Target, the bacterial large ribosomal subunit protein bL12: MTIDEIIEAIEKLTVSELAELVKKLEDKFGVTAAAPVAVAAAPVAGAAAGAAQEEKTEFDVVLKSFGQNKIQVIKVVREITGLGLKEAKDLVEKAGSPDAVIKSGVSKEEAEEIKKKLEEAGAEVELK

Starting design, a 63-residue minibinder: SYLRRFRMKVFIRALARIMASLSKEEYEERRFIAEMVQRIGDRYDDDDEIMEELLEVLDVYNQ

The predicted pose of the binder on its target:
Amino acid sequence: MTIDEIIEAIEKLTVSELAELVKKLEDKFGVTAAAPVAVAAAPVAGAAAGAAQEEKTEFDVVLKSFGQNKIQVIKVVREITGLGLKEAKDLVEKAGSPDAVIKSGVSKEEAEEIKKKLEEAGAEVELK
Amino acid sequence: SYLRRFRMKVFIRALARIMASLSKEEYEERRFIAEMVQRIGDRYDDDDEIMEELLEVLDVYNQ
């Protein structure tokens, strides 16, 4: 049974059947009702030690394609830009257009780091 | 439809709780859930509420 077939099955269940499935899954994995997903209470901002350098120091990171993992690319774009979901999704959906600028005016080192993160998510990226 | 999307949200919330309960050593289980999240996202990329909930699962996965 493929993941797509599982998703299709979920879409067809009655609410009662789905509730039973969820309970059985939670029991199997030892999930308690009192274990909510906690969003980070202490996000450690990686304080960037600013290295000022005087070469071509300003690059634009442009998204050429989101590849095969659109949601992972959206996640990374949100992390890089601080945008909300709608804004990050709209930006990622512009992939291939000259307007799909993830970040502009950054150092070569920062641009390469951003490019690497996006490529690890499956995106195609151009530095300009 | 509304009911299909509602059922999917219920399922995604369960995936988030399961992901949070898995240890980091349970690589296959964690990876399977993350792949399922990706495939749901491909299918429901026009639904902002579903996408938000999927991103929450991925936040847990990446911790």

The site had two parts. Near the target's N-terminus, hydrophobic residues including I3, I7, I10, L18, V22 and F29 lay among the acidic D4, E8, E11 and E26, and faced the binder's first two helices. Farther along the target, I71 and L85 sat among the basic K70, K75, R78 and K89, and mainly faced the binder's third helix and the loop before it.

All structures and outcomes here came from computer prediction, and none was measured in an experiment. Each design was made from, and compared with, the best so far, called the parent sequence. Replacements always refer to binder residues.

The first design was R39I+R43Q, both in helix 2. R39 had packed against target I3 and formed a salt bridge with D4, while R43 had paired with target E8 and E11. Together the replacements were predicted to destabilize the complex greatly, and no reliable pose emerged. Removing positive charge opposite an acidic surface was a likely cause, although the loss could not be divided between the two positions.

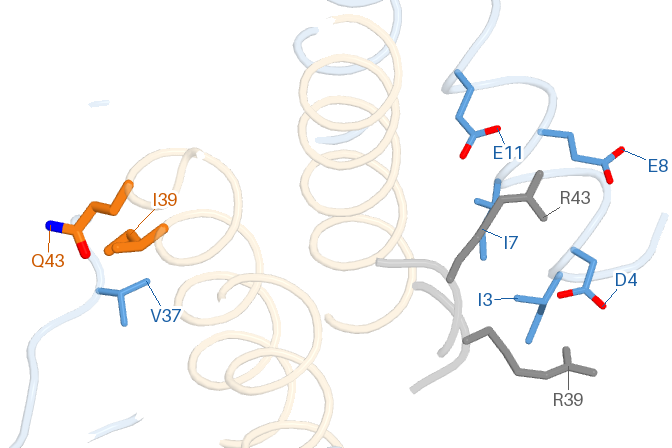
R39I+R43Q laid onto the parent's pose near target I3, D4, E8 and E11, with old side chains in gray, new ones in orange and target residues in blue. Only one of the repeated predictions is pictured each time, with dashes for its possible hydrogen bonds; the text follows the consensus of the predictions, so the two can differ.

R4S shortened a helix 1 arginine that had rested against target E11. Predicted stability was essentially unchanged, so the parent sequence stayed. Serine still touched E11. The arginine had made no salt bridge there, which may explain why its charge was dispensable.

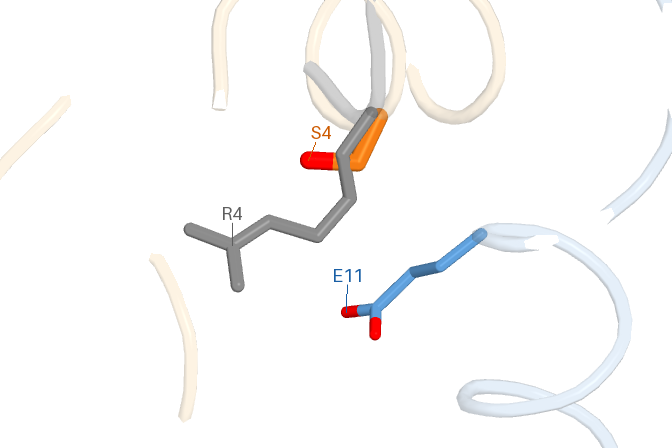
R4S beside target E11.

In the loop before helix 3, D45N neutralized an aspartate that had formed a salt bridge with target K70 and a backbone hydrogen bond to K89. The complex was predicted to be about as stable as before, and the replacement was not kept. Asparagine retained the backbone bond and hydrogen bonded to target K70 and E93, plausibly making up for the lost charge pair. Binder R39 also lost its salt bridge with target D4, at no evident net cost.

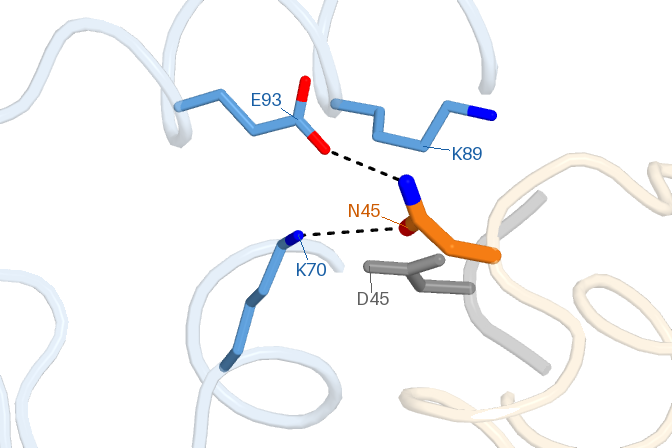
D45N with target K70, K89 and E93.

Y2F removed the hydroxyl from a tyrosine at the start of helix 1 that had no lasting contact with the target. This was predicted to destabilize the complex, and the binder could not be placed with confidence. The interface contacts offered no explanation.

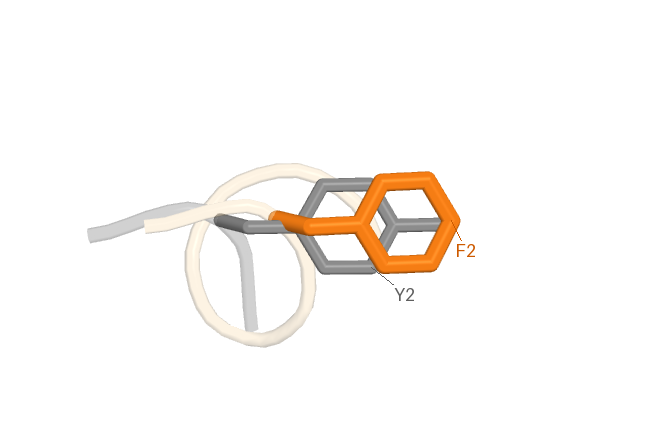
Y2F, with no target residue near enough to be drawn.

Farther along helix 1, R17I exchanged the salt-bridge partner of target E26 for a branched hydrophobic residue. The prediction was a destabilized complex, with no dependable pose. Isoleucine has neither the charge nor the reach of arginine, so the loss of that pairing probably mattered.

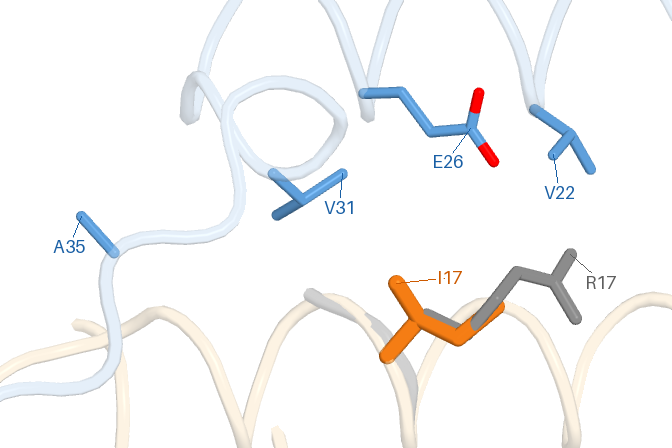
R17I near target V22, E26 and V31.

R7N altered a helix 1 arginine that had hydrogen bonded to the backbone of target E11 and L13 and packed against L18. A large destabilization was predicted, and the binding geometry became uncertain. Arginine can donate hydrogen bonds at its tip while its long stem lies against hydrophobic groups. Asparagine is also a donor, but was probably too short to do both jobs.

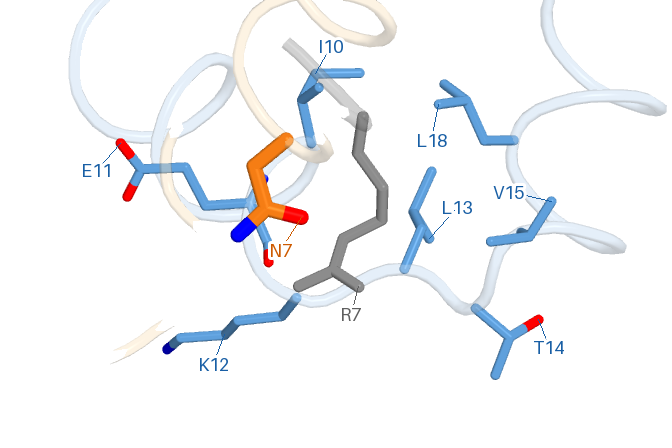
R7N laid onto the parent's pose, with target E11, L13, L18 and their neighbours.

R43D, made alone, reversed the charge of the residue that had bridged target E8 and E11. It was predicted to destabilize the complex severely and yielded no trustworthy pose. A carboxylate facing these glutamates would be expected to repel them. Both this design and the one containing R43Q were consistent with a need for positive charge here, though only this one isolated the position.

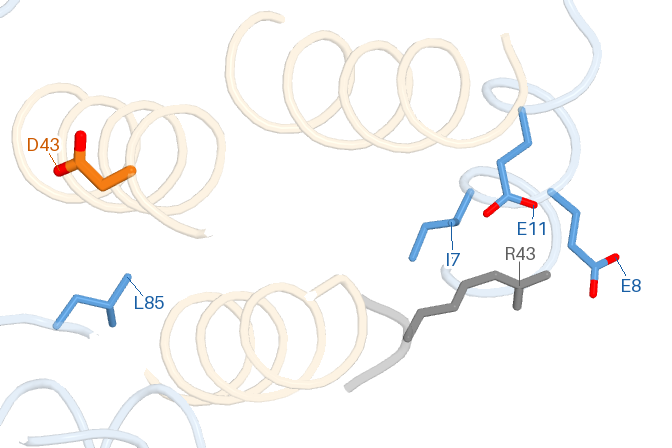
R43D laid onto the parent's pose near target I7, E8 and E11.

V10E put an acid in helix 1 where valine had packed against target L18. The change was neutral for predicted stability and was not carried forward. Glutamate only grazed L18. The valine contact may have been peripheral, leaving a charged replacement room to turn toward solvent.

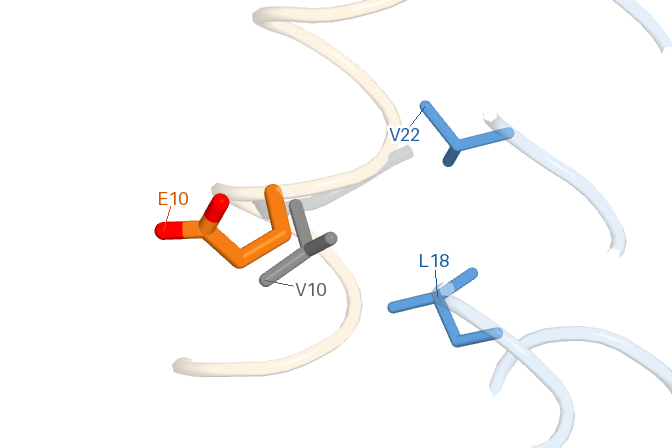
V10E with target L18 and V22.

D45E lengthened the loop aspartate that had paired with target K70 and bonded through its backbone to K89. Neither stabilization nor destabilization was predicted, and the parent sequence remained. Glutamate preserved both interactions, although it came close to the like charge of target E93. As with asparagine, the loop seemed to accept a different polar side chain that could still engage K70.

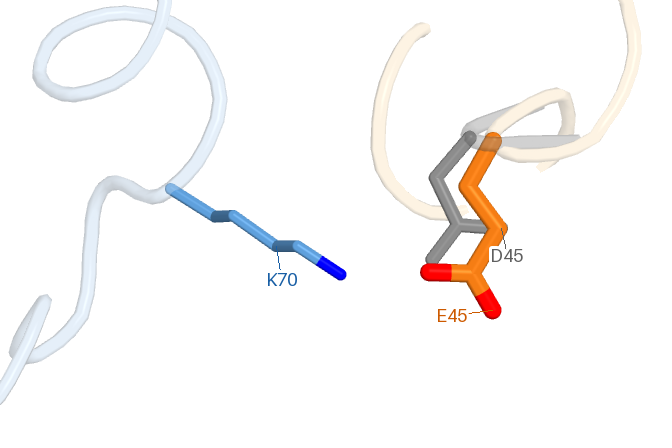
D45E beside target K70.

In helix 3, L58K replaced a leucine that had lain against target I71 and K75. Lysine was predicted to destabilize the complex, and no well-defined pose was found. It probably covered I71 less well, and would also have brought a positive charge close to that of K75.

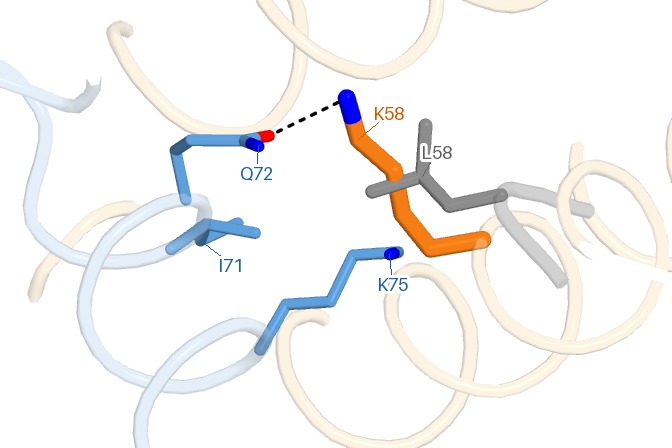
L58K with target I71, Q72 and K75.

The next design was M8V+R39M. In helix 1, M8 had packed against target I10 and E11, and in helix 2, R39 had contacted target I3 and D4. The pair was predicted to destabilize the complex, leaving the binder's placement unresolved. Valine is shorter than methionine and less suited to a helix, while methionine at 39 lacks arginine's charge, so either could have contributed. Both designs that changed R39 fared poorly, but each carried another replacement.

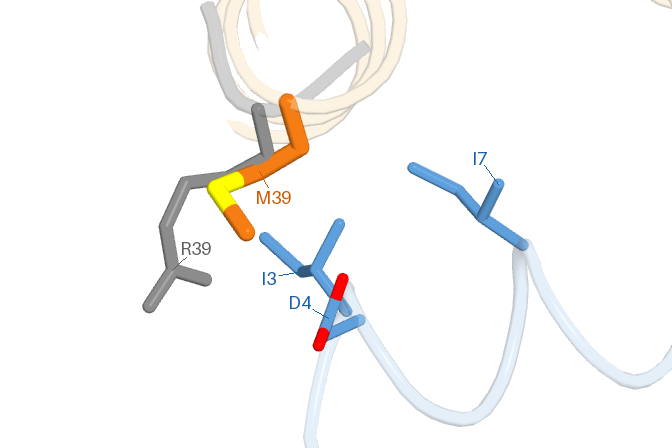
R39M, from M8V+R39M, near target I3, D4 and I7.

L55F enlarged a helix 3 leucine that had packed against target I71, K75 and R78. This replacement was predicted to stabilize the complex, and the design became the parent sequence. Phenylalanine kept those contacts and also reached target L85. The ring probably filled more of the hydrophobic patch framed by the stems of K75 and R78.

Other contacts adjusted as well. Binder S21 and Q38 gained hydrogen bonds to the backbone of target F29 and K70, respectively, while binder D45 lost its backbone bond to target K89 and D48 lost its salt bridge with that lysine.

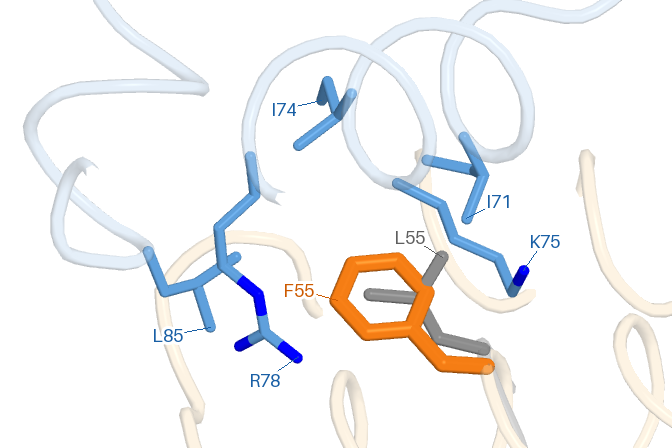
L55F among target I71, I74, K75, R78 and L85.

E29L+N62D followed on this parent sequence. Binder E29, in helix 2, had made no persistent target contact, and N62, at the end of helix 3, had hydrogen bonded to target Q72. The combination was predicted to destabilize the complex and was dropped. L29 packed against target F29, but binder S21 and L22 lost their contacts with that residue. D62 formed a salt bridge with target K86 while lying near the like charge of D90. Either the disturbance around F29 or that repulsion might have outweighed the new contacts.

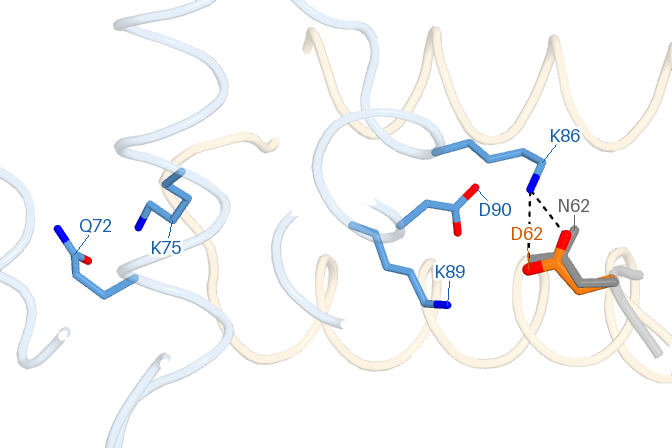
N62D, from E29L+N62D, with target Q72, K75, K86, K89 and D90.

A14V+A16K changed two alanines in helix 1. A14 had packed against target V22, whereas A16 had no regular partner on the target. The complex was predicted to be strongly destabilized. V14 touched target V22 and L25, K16 found no stable contact, and the pose shifted. Binder Q38 lost contacts with target N69 and K70 and met G84 and L85 instead. A branched side chain in the space alanine had occupied may have displaced the binder, although an effect of K16 could not be excluded.

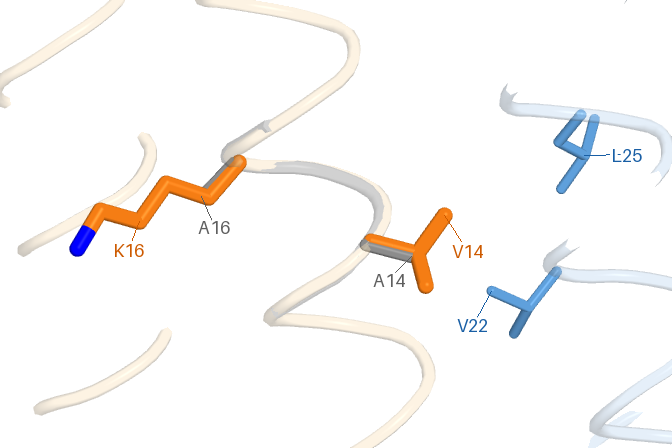
A14V+A16K with target V22 and L25, the old binder laid onto the new pose.

Q38N+D45E shortened one polar residue and lengthened another. Q38, in helix 2, had packed against target N69 and I71 and hydrogen bonded to the backbone of K70 and I71. In this parent sequence, D45 had paired with target K89, close to E93. Destabilization was predicted, and the design was set aside. N38 hydrogen bonded to N69 and the I71 backbone but lost the I71 packing and the bond to K70. E45 formed a salt bridge with K70 and remained near E93. Because D45E alone had been neutral, the shorter reach of N38 was the likelier cause, though that earlier comparison used a different parent.

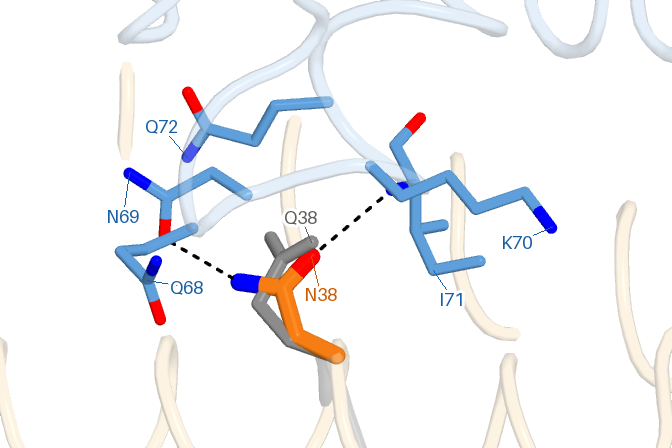
Q38N, from Q38N+D45E, beside target Q68, N69, K70, I71 and Q72.

In S21A+E53L, the helix 1 serine had hydrogen bonded to the backbone of target F29, and the helix 3 glutamate had made no consistent target contact. These replacements were predicted to stabilize the complex, and both entered the parent sequence. A21 lightly touched target F29 and V31, and L53 stayed off the interface. Elsewhere, binder R7 gained packing against target V15 and F11 against L18, while R39 exchanged its salt bridge with target D4 for a hydrogen bond to the Q68 backbone. Alanine and leucine both suit helices, so a steadier binder fold was possible, but neither replacement could be credited separately.

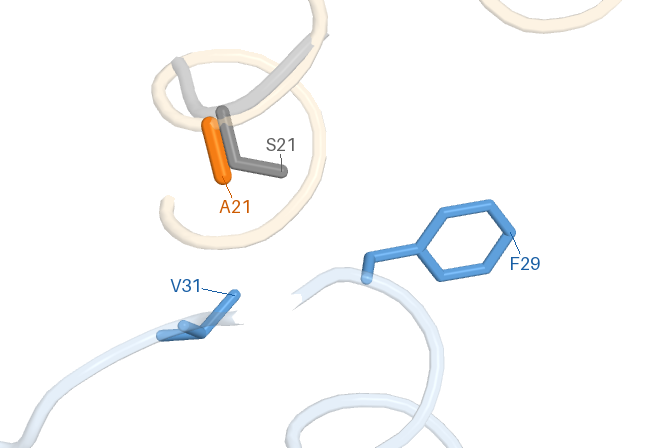
S21A, from S21A+E53L, near target F29 and V31.

N62D was then made alone, on the asparagine that still hydrogen bonded to target Q72. The prediction was a stabilized complex, and the replacement was kept. Aspartate preserved the Q72 bond and added a salt bridge with target K75, so it apparently supplied a complementary charge without changing size. In E29L+N62D, the same residue had instead sat by target K86 and D90. That earlier loss may therefore have reflected E29L or the different parent, rather than any general unsuitability of aspartate.

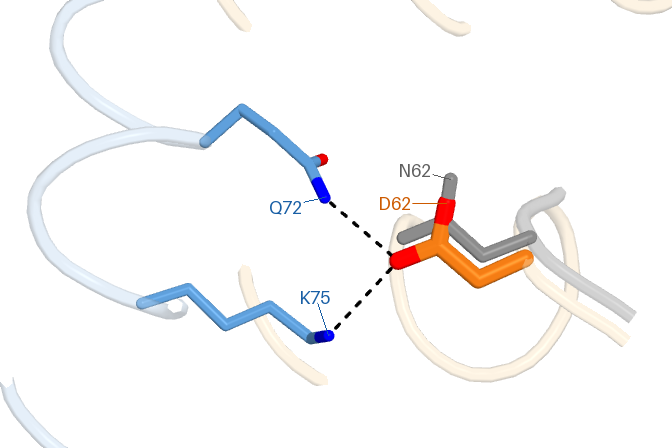
N62D with target Q72 and K75.

The best design overall carried S21A+E53L+L55F+N62D. Its modelled interface was confident, and its complex was predicted to be far more stable than that of the starting design.

Its sequence: SYLRRFRMKVFIRALARIMAALSKEEYEERRFIAEMVQRIGDRYDDDDEIMELLFEVLDVYDQ

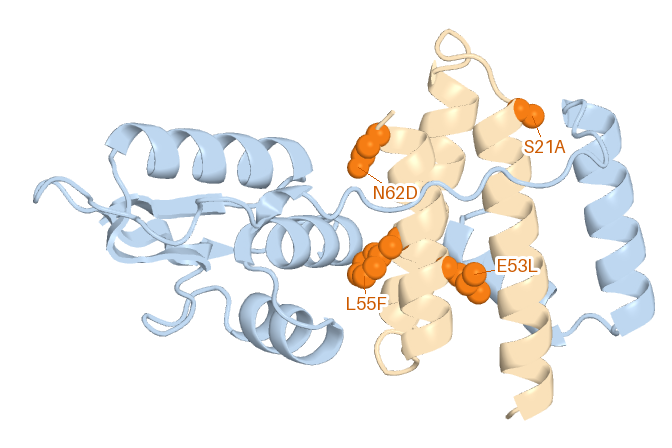
The whole final complex, with the target in pale blue, the binder in pale orange and side chains that differ from the start as orange spheres.

Against the target's N-terminal region, the predictions favored long, basic binder side chains: R43 facing the acidic cluster of D4, E8 and E11, R17 facing E26, and R7 reaching the backbone of E11 and L13. Binder F11, I18, F32, M36 and I40 supplied hydrophobic packing there, although they were never varied. Against the other part of the site, the predictions favored an aromatic ring at binder position 55 over target I71 and L85, a hydrophobic residue at 58, and an acid at 62 within reach of target Q72 and K75. With less certainty, they supported glutamine at 38 and a small residue at 14. The pair A21 and L53 was favored together.

Binder positions 4, 10 and 45 tolerated the polar replacements tried. The predictions argued against removing the arginine at 7, 17 or 43, placing an acid opposite target E8 and E11, or putting lysine at 58 beside target K75. They also disfavored phenylalanine at position 2, for no reason visible at the interface.